# Nanobody design against SdhE

The binder covers a mostly helical surface of the FAD assembly factor SdhE from Alcanivoracaceae, where nonpolar side chains lie among charged and polar ones. All structures and binding effects here are computed, not measured in a laboratory.

Target: MSLADLKRRYRWQCRRGASEVEVVLYGYLDHHFEQDSEANRALFPKLLECADVDMLEWFTARSEPQDLELRAYVRHILGLVSTPS

Starting nanobody: QVQLVESGGGVVQPGRSLRLSCAASGSISYSLLMGWYRQAPGKQRELVASIIIINGDTNYADSVKGRFTISRDNSKNTMYLQMNSLKPEDTAVYYCYASVLTINSDGLNVLTTYWGQGTQVTVSS

The predicted pose of the binder on its target:
Amino acid sequence: MSLADLKRRYRWQCRRGASEVEVVLYGYLDHHFEQDSEANRALFPKLLECADVDMLEWFTARSEPQDLELRAYVRHILGLVSTPS
Amino acid sequence: QVQLVESGGGVVQPGRSLRLSCAASGSISYSLLMGWYRQAPGKQRELVASIIIINGDTNYADSVKGRFTISRDNSKNTMYLQMNSLKPEDTAVYYCYASVLTINSDGLNVLTTYWGQGTQVTVSS
């Protein structure tokens, strides 16, 4: 599956019950995903499997992922999305 | 730091229209999500409408779908809520909000929500 095909599939999965979660996921996917490392891109489907309530807490700094790889990835995404495209 | 100022509230008869404005200052160019909440006396605050800045996707409460429209003018740093066919149950204080990424005291990027002061909308005959 091409990177463009993966991106389109993941974009569909960025539709969530919380707009705050969607805005971070879309920001990363649309502007940063393709140019990120292969290792980081492989983490995106794992992030998409997480619950909206958990991601909302992570993105607002009310908690952090217990998994250290996912924690680093969330911090990475938030740093990238904080920079205007 | 983002500051939000609402305007356009008032007292109107049922069936009339109002347009709320939310003027933003500060770092609004980094806003990722903007919208409106409302709170009626004795009720919980509820989402009215939101817009995702990067793609323009909107979300509306079922009670306002087809009557209210959220929009944004990027050149004026202003968000609007056009409220048509107003009903007495739309009576509430309306708050604009913006969610932006900020850097907290630990140097970490976090999604932070800023609120306006609120503007009263009263729909009464």
């Amino acid at each position: 599956m091409s990177l463009a095909d993966l991106k389109r599939r993941y974009r569909w999965q960025c539709r969530r019950g919380a707009s705050e979660v969607e805005v971070v996921l879309y920001g990363y996917l649309d502007h940063h995903f393709e140019q990120d490392s292969e290792a980081n891109r492989a983490l995106f489907p794992k992030l998409l499997e997480c619950a909206d309530v958990d991601m909302l807490e992570w993105f607002t700094a009310r908690s952090e992922p217990q998994d250290l790889e996912l924690r680093a990835y969330v911090r990475h995404i938030l740093g990238l999305v904080s920079t205007p495209s | 730091q983002v500051q939000l100022v609402e305007s356009g509230g008032g007292v109107v008869q049922p069936g009339r229209s109002l347009r709320l404005s939310c003027a933003a200052s500060g770092s609004i160019s980094y806003s990722l999500l903007m919208g409106w909440y409302r709170q009626a006396p004795g009720k919980q605050r509820e989402l009215v409408a939101s817009i995702i800045i990067i793609n323009g996707d909107t979300n509306y409460a079922d009670s306002v779908k087809g009557r209210f429209t959220i929009s944004r003018d990027n050149s004026k740093n202003t968000m609007y809520l056009q409220m048509n066919s107003l009903k007495p149950e739309d009576t509430a204080v309306y708050y604009c909000y913006a969610s932006v990424l900020t850097i907290n005291s630990d140097g970490l990027n976090v999604l932070t929500t800023y609120w306006g002061q609120g503007t009263q909308v009263t729909v009464s005959s």

Numbering is sequential along each chain, not by an antibody scheme. Mutated residues are always the binder's, and their contact partners are the target's. Each design modifies the baseline, the best design so far.

## 1. Y30K/D57L

Tyr30 in CDR1 rests against target Pro84, while Asp57 in CDR2 grazes Tyr26. Y30K/D57L is predicted to be favorable for binding and becomes the baseline.

The pose shifts. Lys30 makes no lasting contact, but Leu57 packs against Arg15 and Tyr26. Leucine may suit the aromatic ring better than a carboxylate does, though neither mutation is tested alone.

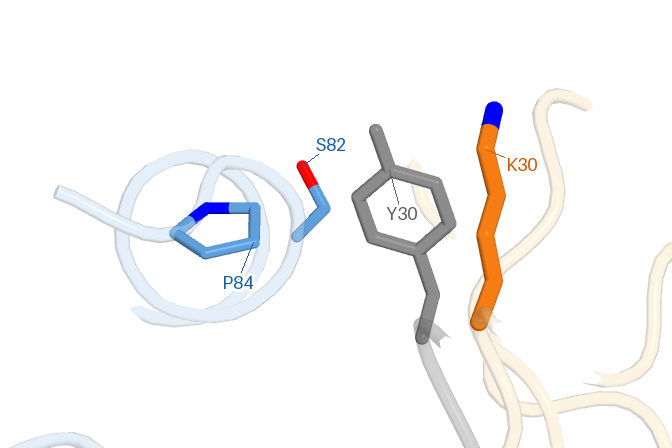
Y30K near target Ser82 and Pro84, with the old side chain gray, the new one orange and target residues blue. Each close-up shows one of several predicted models, with close polar atoms joined by dashes; only those that persist from model to model count as bonds in the text.

## 2. Y97L/L111F

In CDR3, Tyr97 brushes target Glu20. Leu111 packs against Glu20 and Phe59 and forms a backbone-to-backbone hydrogen bond with the latter. Applied to the baseline, Y97L/L111F is predicted to strongly disfavor binding.

No reliable pose emerges, so new contacts are unknown. A rigid ring at 111 might displace the backbone bond.

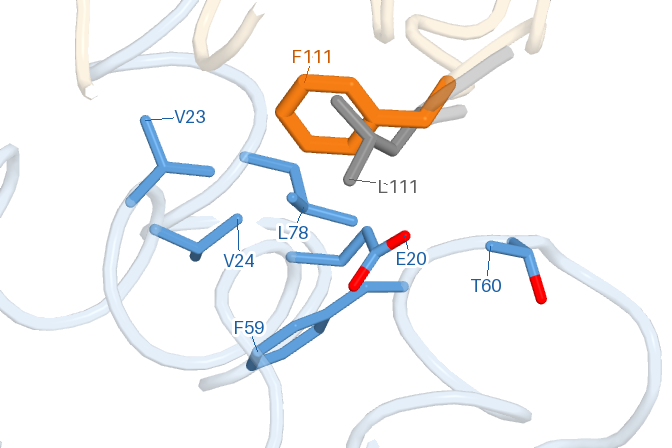
L111F overlaid on the baseline pose, near target Glu20, Val23 and Phe59.

## 3. M34I/L57E

Met34 in CDR1 has no stable target contact, while Leu57 lies against Arg15 and Tyr26. Incorporating M34I/L57E is expected to reduce affinity sharply.

The binder's placement becomes uncertain. Glutamate could pair with Arg15, but may lose more by putting charge against the tyrosine ring.

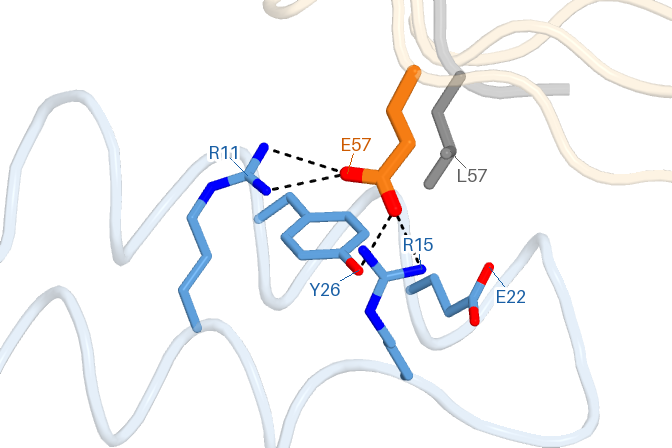
L57E near target Arg15, Glu22 and Tyr26.

## 4. N55T/L111T

Asn55 in CDR2 lightly touches target Arg11 and Tyr26, and Leu111 sits against Glu20 and Phe59. With N55T/L111T introduced, predicted affinity falls steeply.

The complex is poorly defined. Threonine, shorter and more polar, may leave leucine's space unfilled.

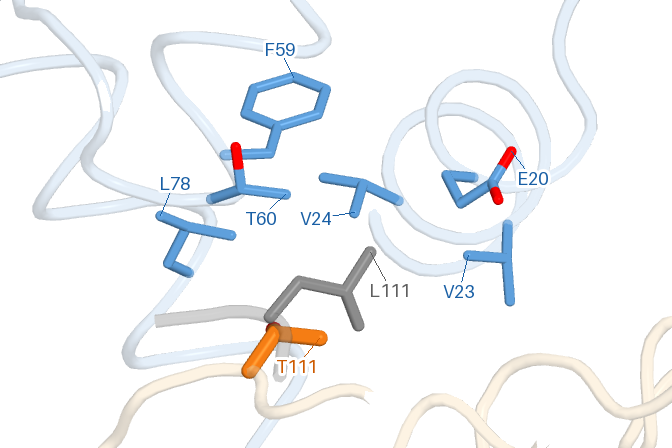
L111T overlaid on the baseline pose, near target Glu20, Val23 and Phe59.

## 5. L33K/N109D

Leu33 in CDR1 packs against target Ser19 and Glu20. Asn109 in CDR3 touches Leu78 and hydrogen-bonds to Ser82. L33K/N109D is predicted to be highly unfavorable for binding.

There is no dependable pose. Both mutations put charge at packed positions, where shedding water may cost more than lysine could gain from Glu20.

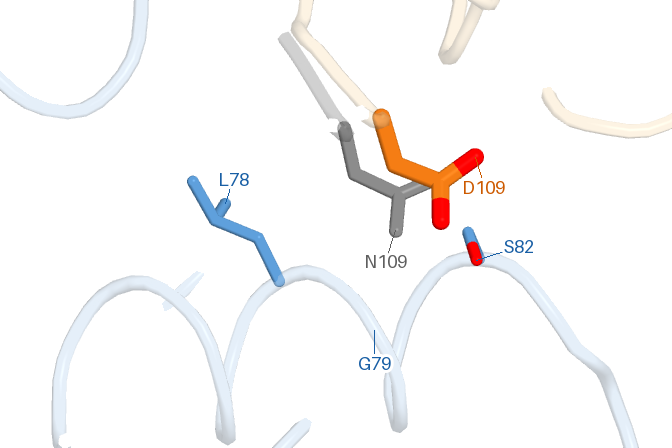
N109D overlaid on the baseline pose, near target Leu78, Gly79 and Ser82.

## 6. L33F/L111I

Both leucines contact target Glu20, with Leu33 also meeting Ser19 and Leu111 meeting Phe59. Applied to the baseline, L33F/L111I heavily disfavors modelled binding.

Placement is unreliable although both positions stay hydrophobic. Shape may matter here: phenylalanine is bulkier, and isoleucine branches closer to the backbone.

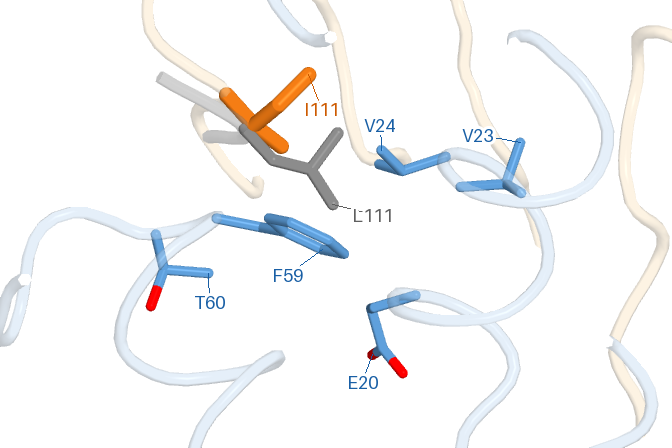
L111I overlaid on the baseline pose, near target Glu20, Val23 and Phe59.

## 7. N55T/L57M

These CDR2 neighbors share target Tyr26, with Asn55 also skimming Arg11 and Leu57 pressing on Arg15. Incorporating N55T/L57M is expected to reduce affinity greatly.

No clear pose results, and the contacts do not explain why such mild changes cost so much. N55T also appears in design 4, but never alone.

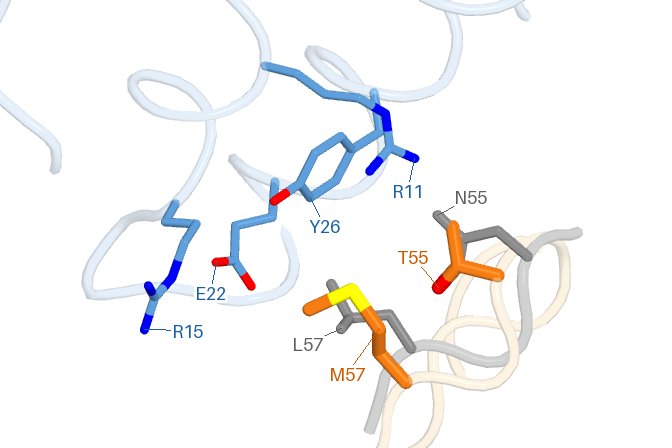
L57M and N55T near target Arg11, Arg15 and Tyr26.

## 8. N55F/Y97F

Asn55 has only glancing contact with target Arg11 and Tyr26, as does Tyr97 with Glu20. With N55F/Y97F introduced, computed affinity drops sharply.

The pose is unresolved. These marginal contacts offer little explanation, though a ring at 55 could crowd the surface.

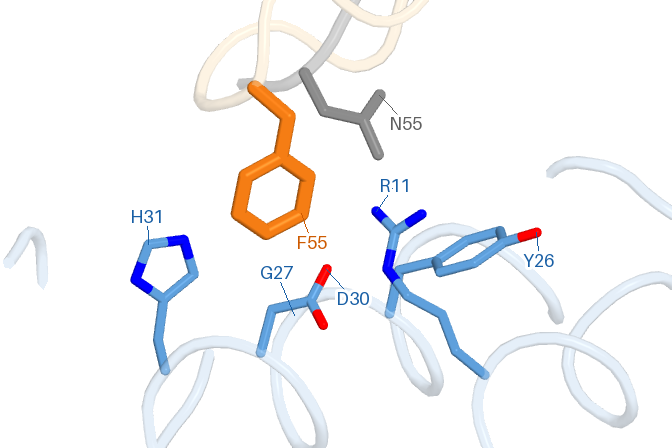
N55F near target Arg11, Tyr26, Asp30 and His31.

## 9. L33F/L101Q

Leu33 lies on target Ser19 and Glu20, and Leu101 in CDR3 on Val81 and Ser82. L33F/L101Q is predicted to be very unfavorable for binding.

The model cannot place the binder with confidence. Glutamine's amide may be a poor partner for Val81, and phenylalanine may again be too bulky.

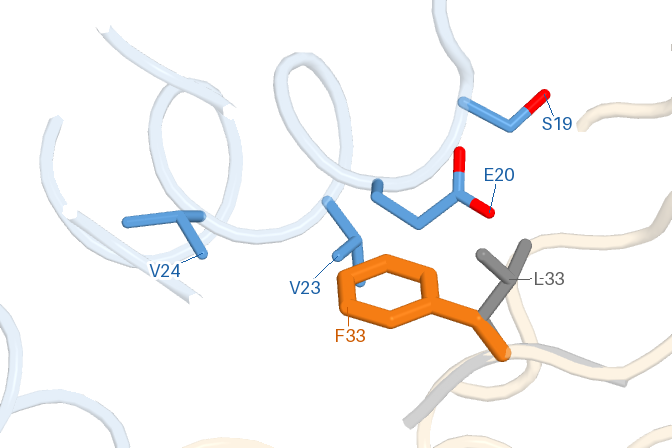
L33F overlaid on the baseline pose, near target Ser19, Glu20 and Val23.

## 10. L33I/L111F

Leu33 and Leu111 flank target Glu20, reaching Ser19 and Phe59 respectively. Applied to the baseline, L33I/L111F is predicted to disfavor binding.

The loss is smaller than in design 6, where the replacements are reversed, but the pose is again uncertain. Leucine's particular shape may be needed at one or both positions.

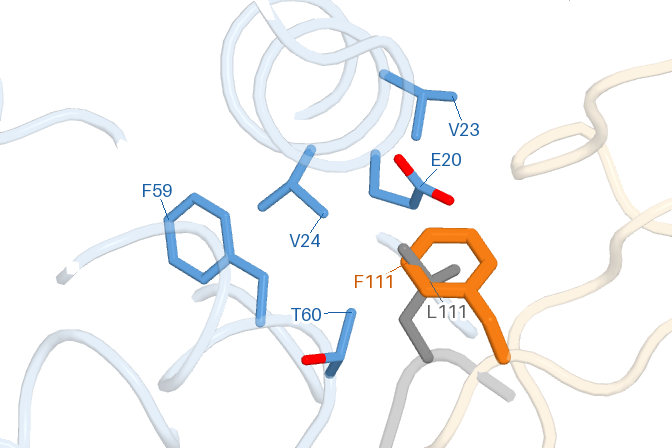
L111F near target Glu20, Val23 and Phe59.

## 11. L57P/N109R

Leu57 contacts target Arg15 and Tyr26, while Asn109 touches Leu78 and bonds to Ser82. Incorporating L57P/N109R is expected to reduce affinity severely.

No trustworthy complex is found. Proline may distort CDR2, and arginine may be too long to keep asparagine's hydrogen bond.

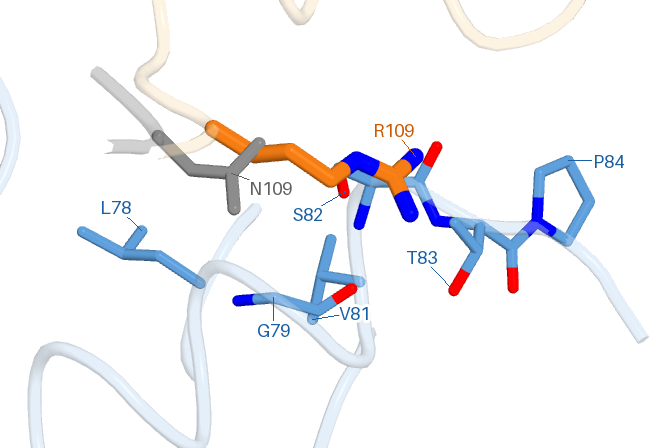
N109R overlaid on the baseline pose, near target Leu78, Ser82 and Pro84.

## 12. L57S/L108R

Leu57 packs against target Arg15 and Tyr26, whereas Leu108 in CDR3 has no persistent contact in this baseline. With L57S/L108R introduced, modelled affinity falls a long way.

The pose is indeterminate. Serine offers Tyr26 little nonpolar surface, and Arg108 might be repelled by target Arg75, which position 108 touches in the starting design.

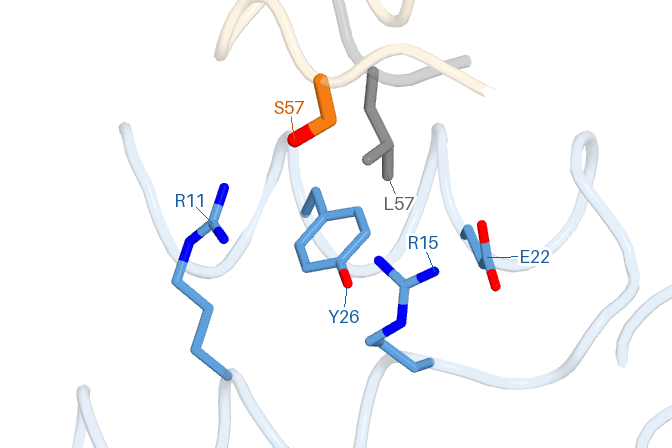
L57S near target Arg15, Glu22 and Tyr26.

## 13. L57Y/V110N

Leu57 rests on target Arg15 and Tyr26, and Val110 in CDR3 on Ala61. L57Y/V110N is predicted to be strongly unfavorable for binding.

The binder has no well-defined position. Tyrosine may overfill the space at 57, while asparagine likely suits alanine's methyl group less than valine does.

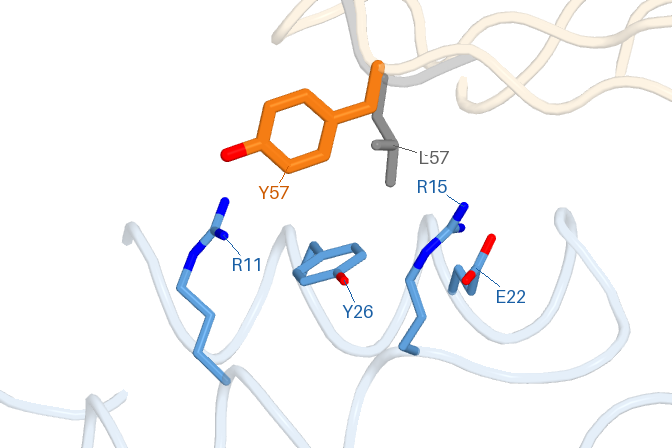
L57Y overlaid on the baseline pose, near target Arg15, Glu22 and Tyr26.

## 14. L33W/L101A

Leu33 meets target Ser19 and Glu20, and Leu101 covers Val81 and Ser82. Applied to the baseline, L33W/L101A greatly disfavors computed binding.

The arrangement of the complex is uncertain. Tryptophan could crowd one contact while alanine falls short of the other.

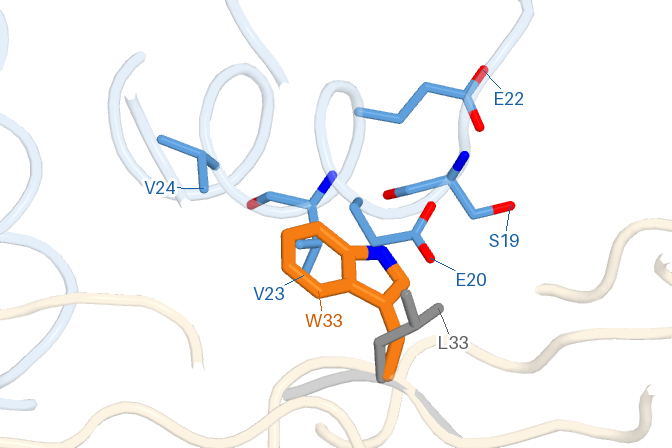
L33W overlaid on the baseline pose, near target Ser19, Glu20 and Val23.

## 15. N59P/L101S

The binder's Asn59 in CDR2 hydrogen-bonds to target Arg15, Ser19 and Glu22, and Leu101 contacts Val81 and Ser82. Incorporating N59P/L101S is expected to reduce affinity substantially.

No credible pose remains. Proline cannot reproduce the amide's hydrogen bonds, and serine probably leaves Val81 uncovered.

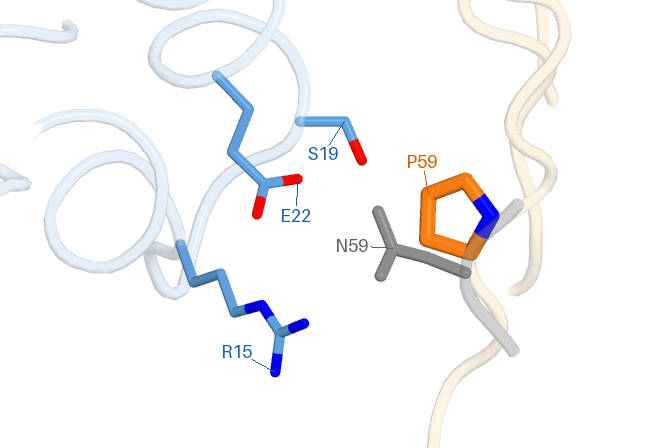
N59P near target Arg15, Ser19 and Glu22.

## 16. N59Y/L101Y

Asn59 links target Arg15, Ser19 and Glu22, while Leu101 sits on Val81 and Ser82. With N59Y/L101Y introduced, predicted affinity falls markedly.

Placement is again doubtful. Tyrosine can hydrogen-bond, but its hydroxyl may overshoot asparagine's partners, and a ring may fit poorly at 101.

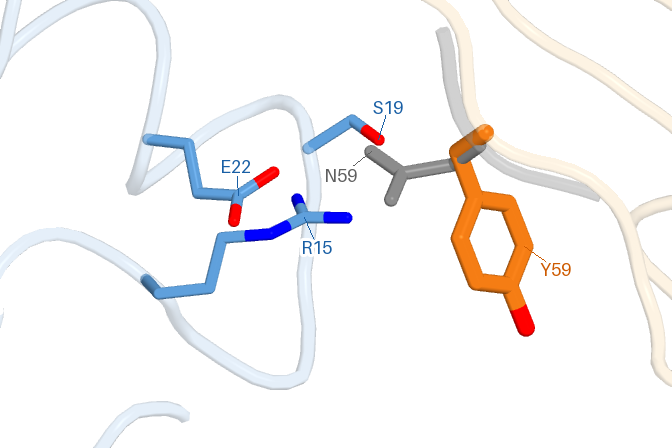
N59Y overlaid on the baseline pose, near target Arg15, Ser19 and Glu22.

## 17. L57V/L101M

Leu57 packs against target Arg15 and Tyr26, and Leu101 against Val81 and Ser82. L57V/L101M is predicted to be highly favorable for binding and becomes the baseline.

The pose shifts. Val57 keeps Tyr26 but releases Arg15, while Met101 retains Val81 and Ser82 and adds Leu78. Flexible, nonpolar methionine may follow this helix better than the polar, short or aromatic alternatives, and compact valine may let CDR2 settle. Their contributions cannot be separated.

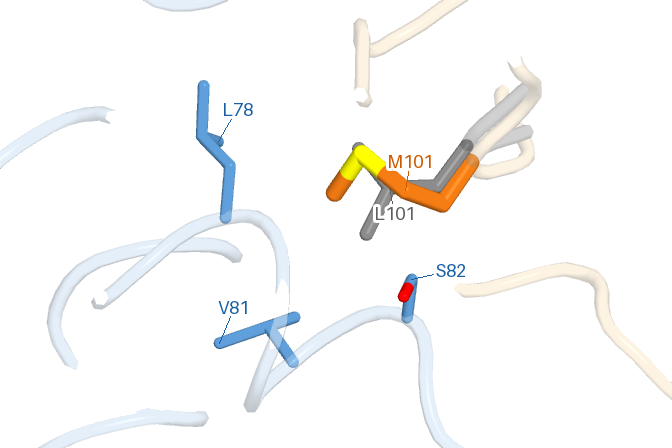
L101M near target Leu78, Val81 and Ser82.

## 18. S50T/Y97T

Ser50 in CDR2 hydrogen-bonds to target Ser19, and Tyr97 now has no consistent contact. Applied to the baseline, S50T/Y97T is predicted to favor binding, and both mutations are carried forward.

Thr50 keeps the hydrogen bond and also packs against Ser19, plausibly through its added methyl group. Thr97 stays off the target, while the binder's Val110 gains contact with Thr60. Either mutation could contribute.

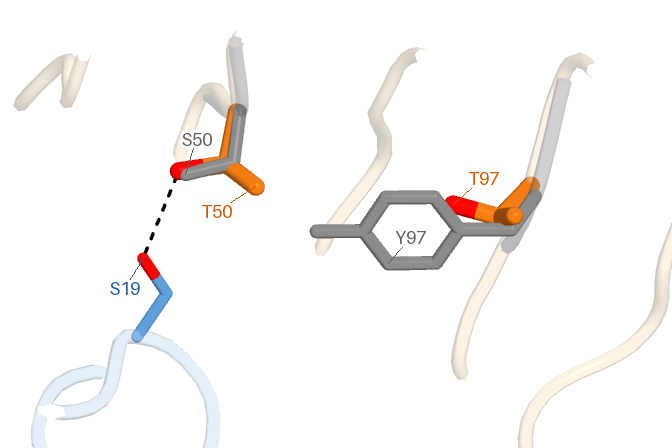
S50T and Y97T, shown with target Ser19.

## 19. N59W/L108I

Asn59 bonds to target Arg15, Ser19 and Glu22, and Leu108 now lies against Arg75. Incorporating N59W/L108I is expected to reduce affinity sharply, so the baseline stands.

Ile108 still touches Arg75, but Trp59 makes no stable contact, and the binder's Val57 loses Tyr26. Loss of the hydrogen-bond network is the likelier cause, consistent with the proline and tyrosine designs.

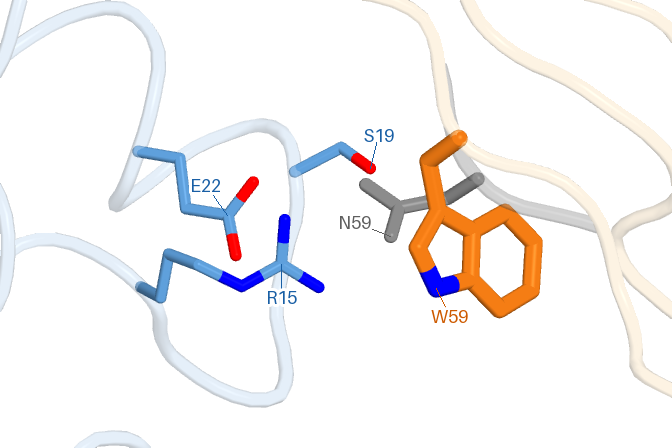
N59W near target Arg15, Ser19 and Glu22.

## What the predictions favor

Design 18 is the best overall, with a confidently modelled interface and far better predicted binding than the start. It carries Y30K/S50T/D57V/Y97T/L101M.

Final nanobody: QVQLVESGGGVVQPGRSLRLSCAASGSISKSLLMGWYRQAPGKQRELVATIIIINGVTNYADSVKGRFTISRDNSKNTMYLQMNSLKPEDTAVYYCTASVMTINSDGLNVLTTYWGQGTQVTVSS

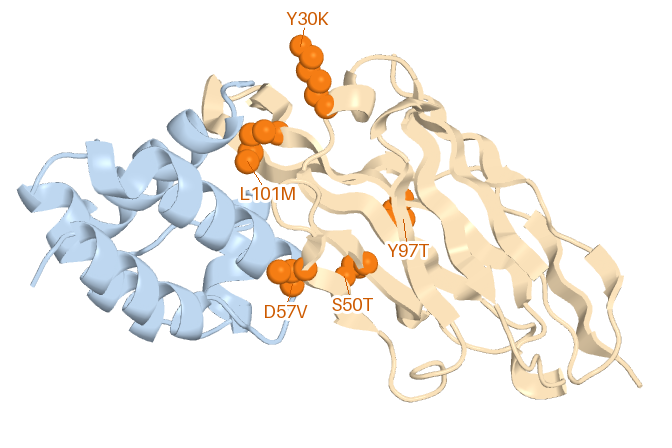
The final complex, with the target pale blue, the binder pale orange and side chains that differ from the start as orange spheres.

The predictions favor a polar anchor surrounded by well-fitted aliphatic side chains. The anchor is the binder's Asn59, whose compact amide bonds to target Arg15, Ser19 and Glu22, joined by Thr50 at Ser19. Beside it, the binder's Leu33 and Ile52 cover target Val23 and its neighbors, and Ile52 and a small nonpolar Val57 meet Tyr26.

In CDR3, flexible Met101 spans target Leu78, Val81 and Ser82, and neutral Asn109 hydrogen-bonds to Ser82. The binder's Leu108 rests on Arg75, Val110 covers Thr60 and Ala61, and Leu111 packs on Glu20 while pairing its backbone with target Phe59.

Every design replacing binder Leu33, Asn59, Asn109 or Leu111 is predicted to bind worse. The predictions also discourage rings at 57 or 101, charge at 57, and polar or very small residues at these two positions. Because all mutations come in pairs, these preferences remain inferences.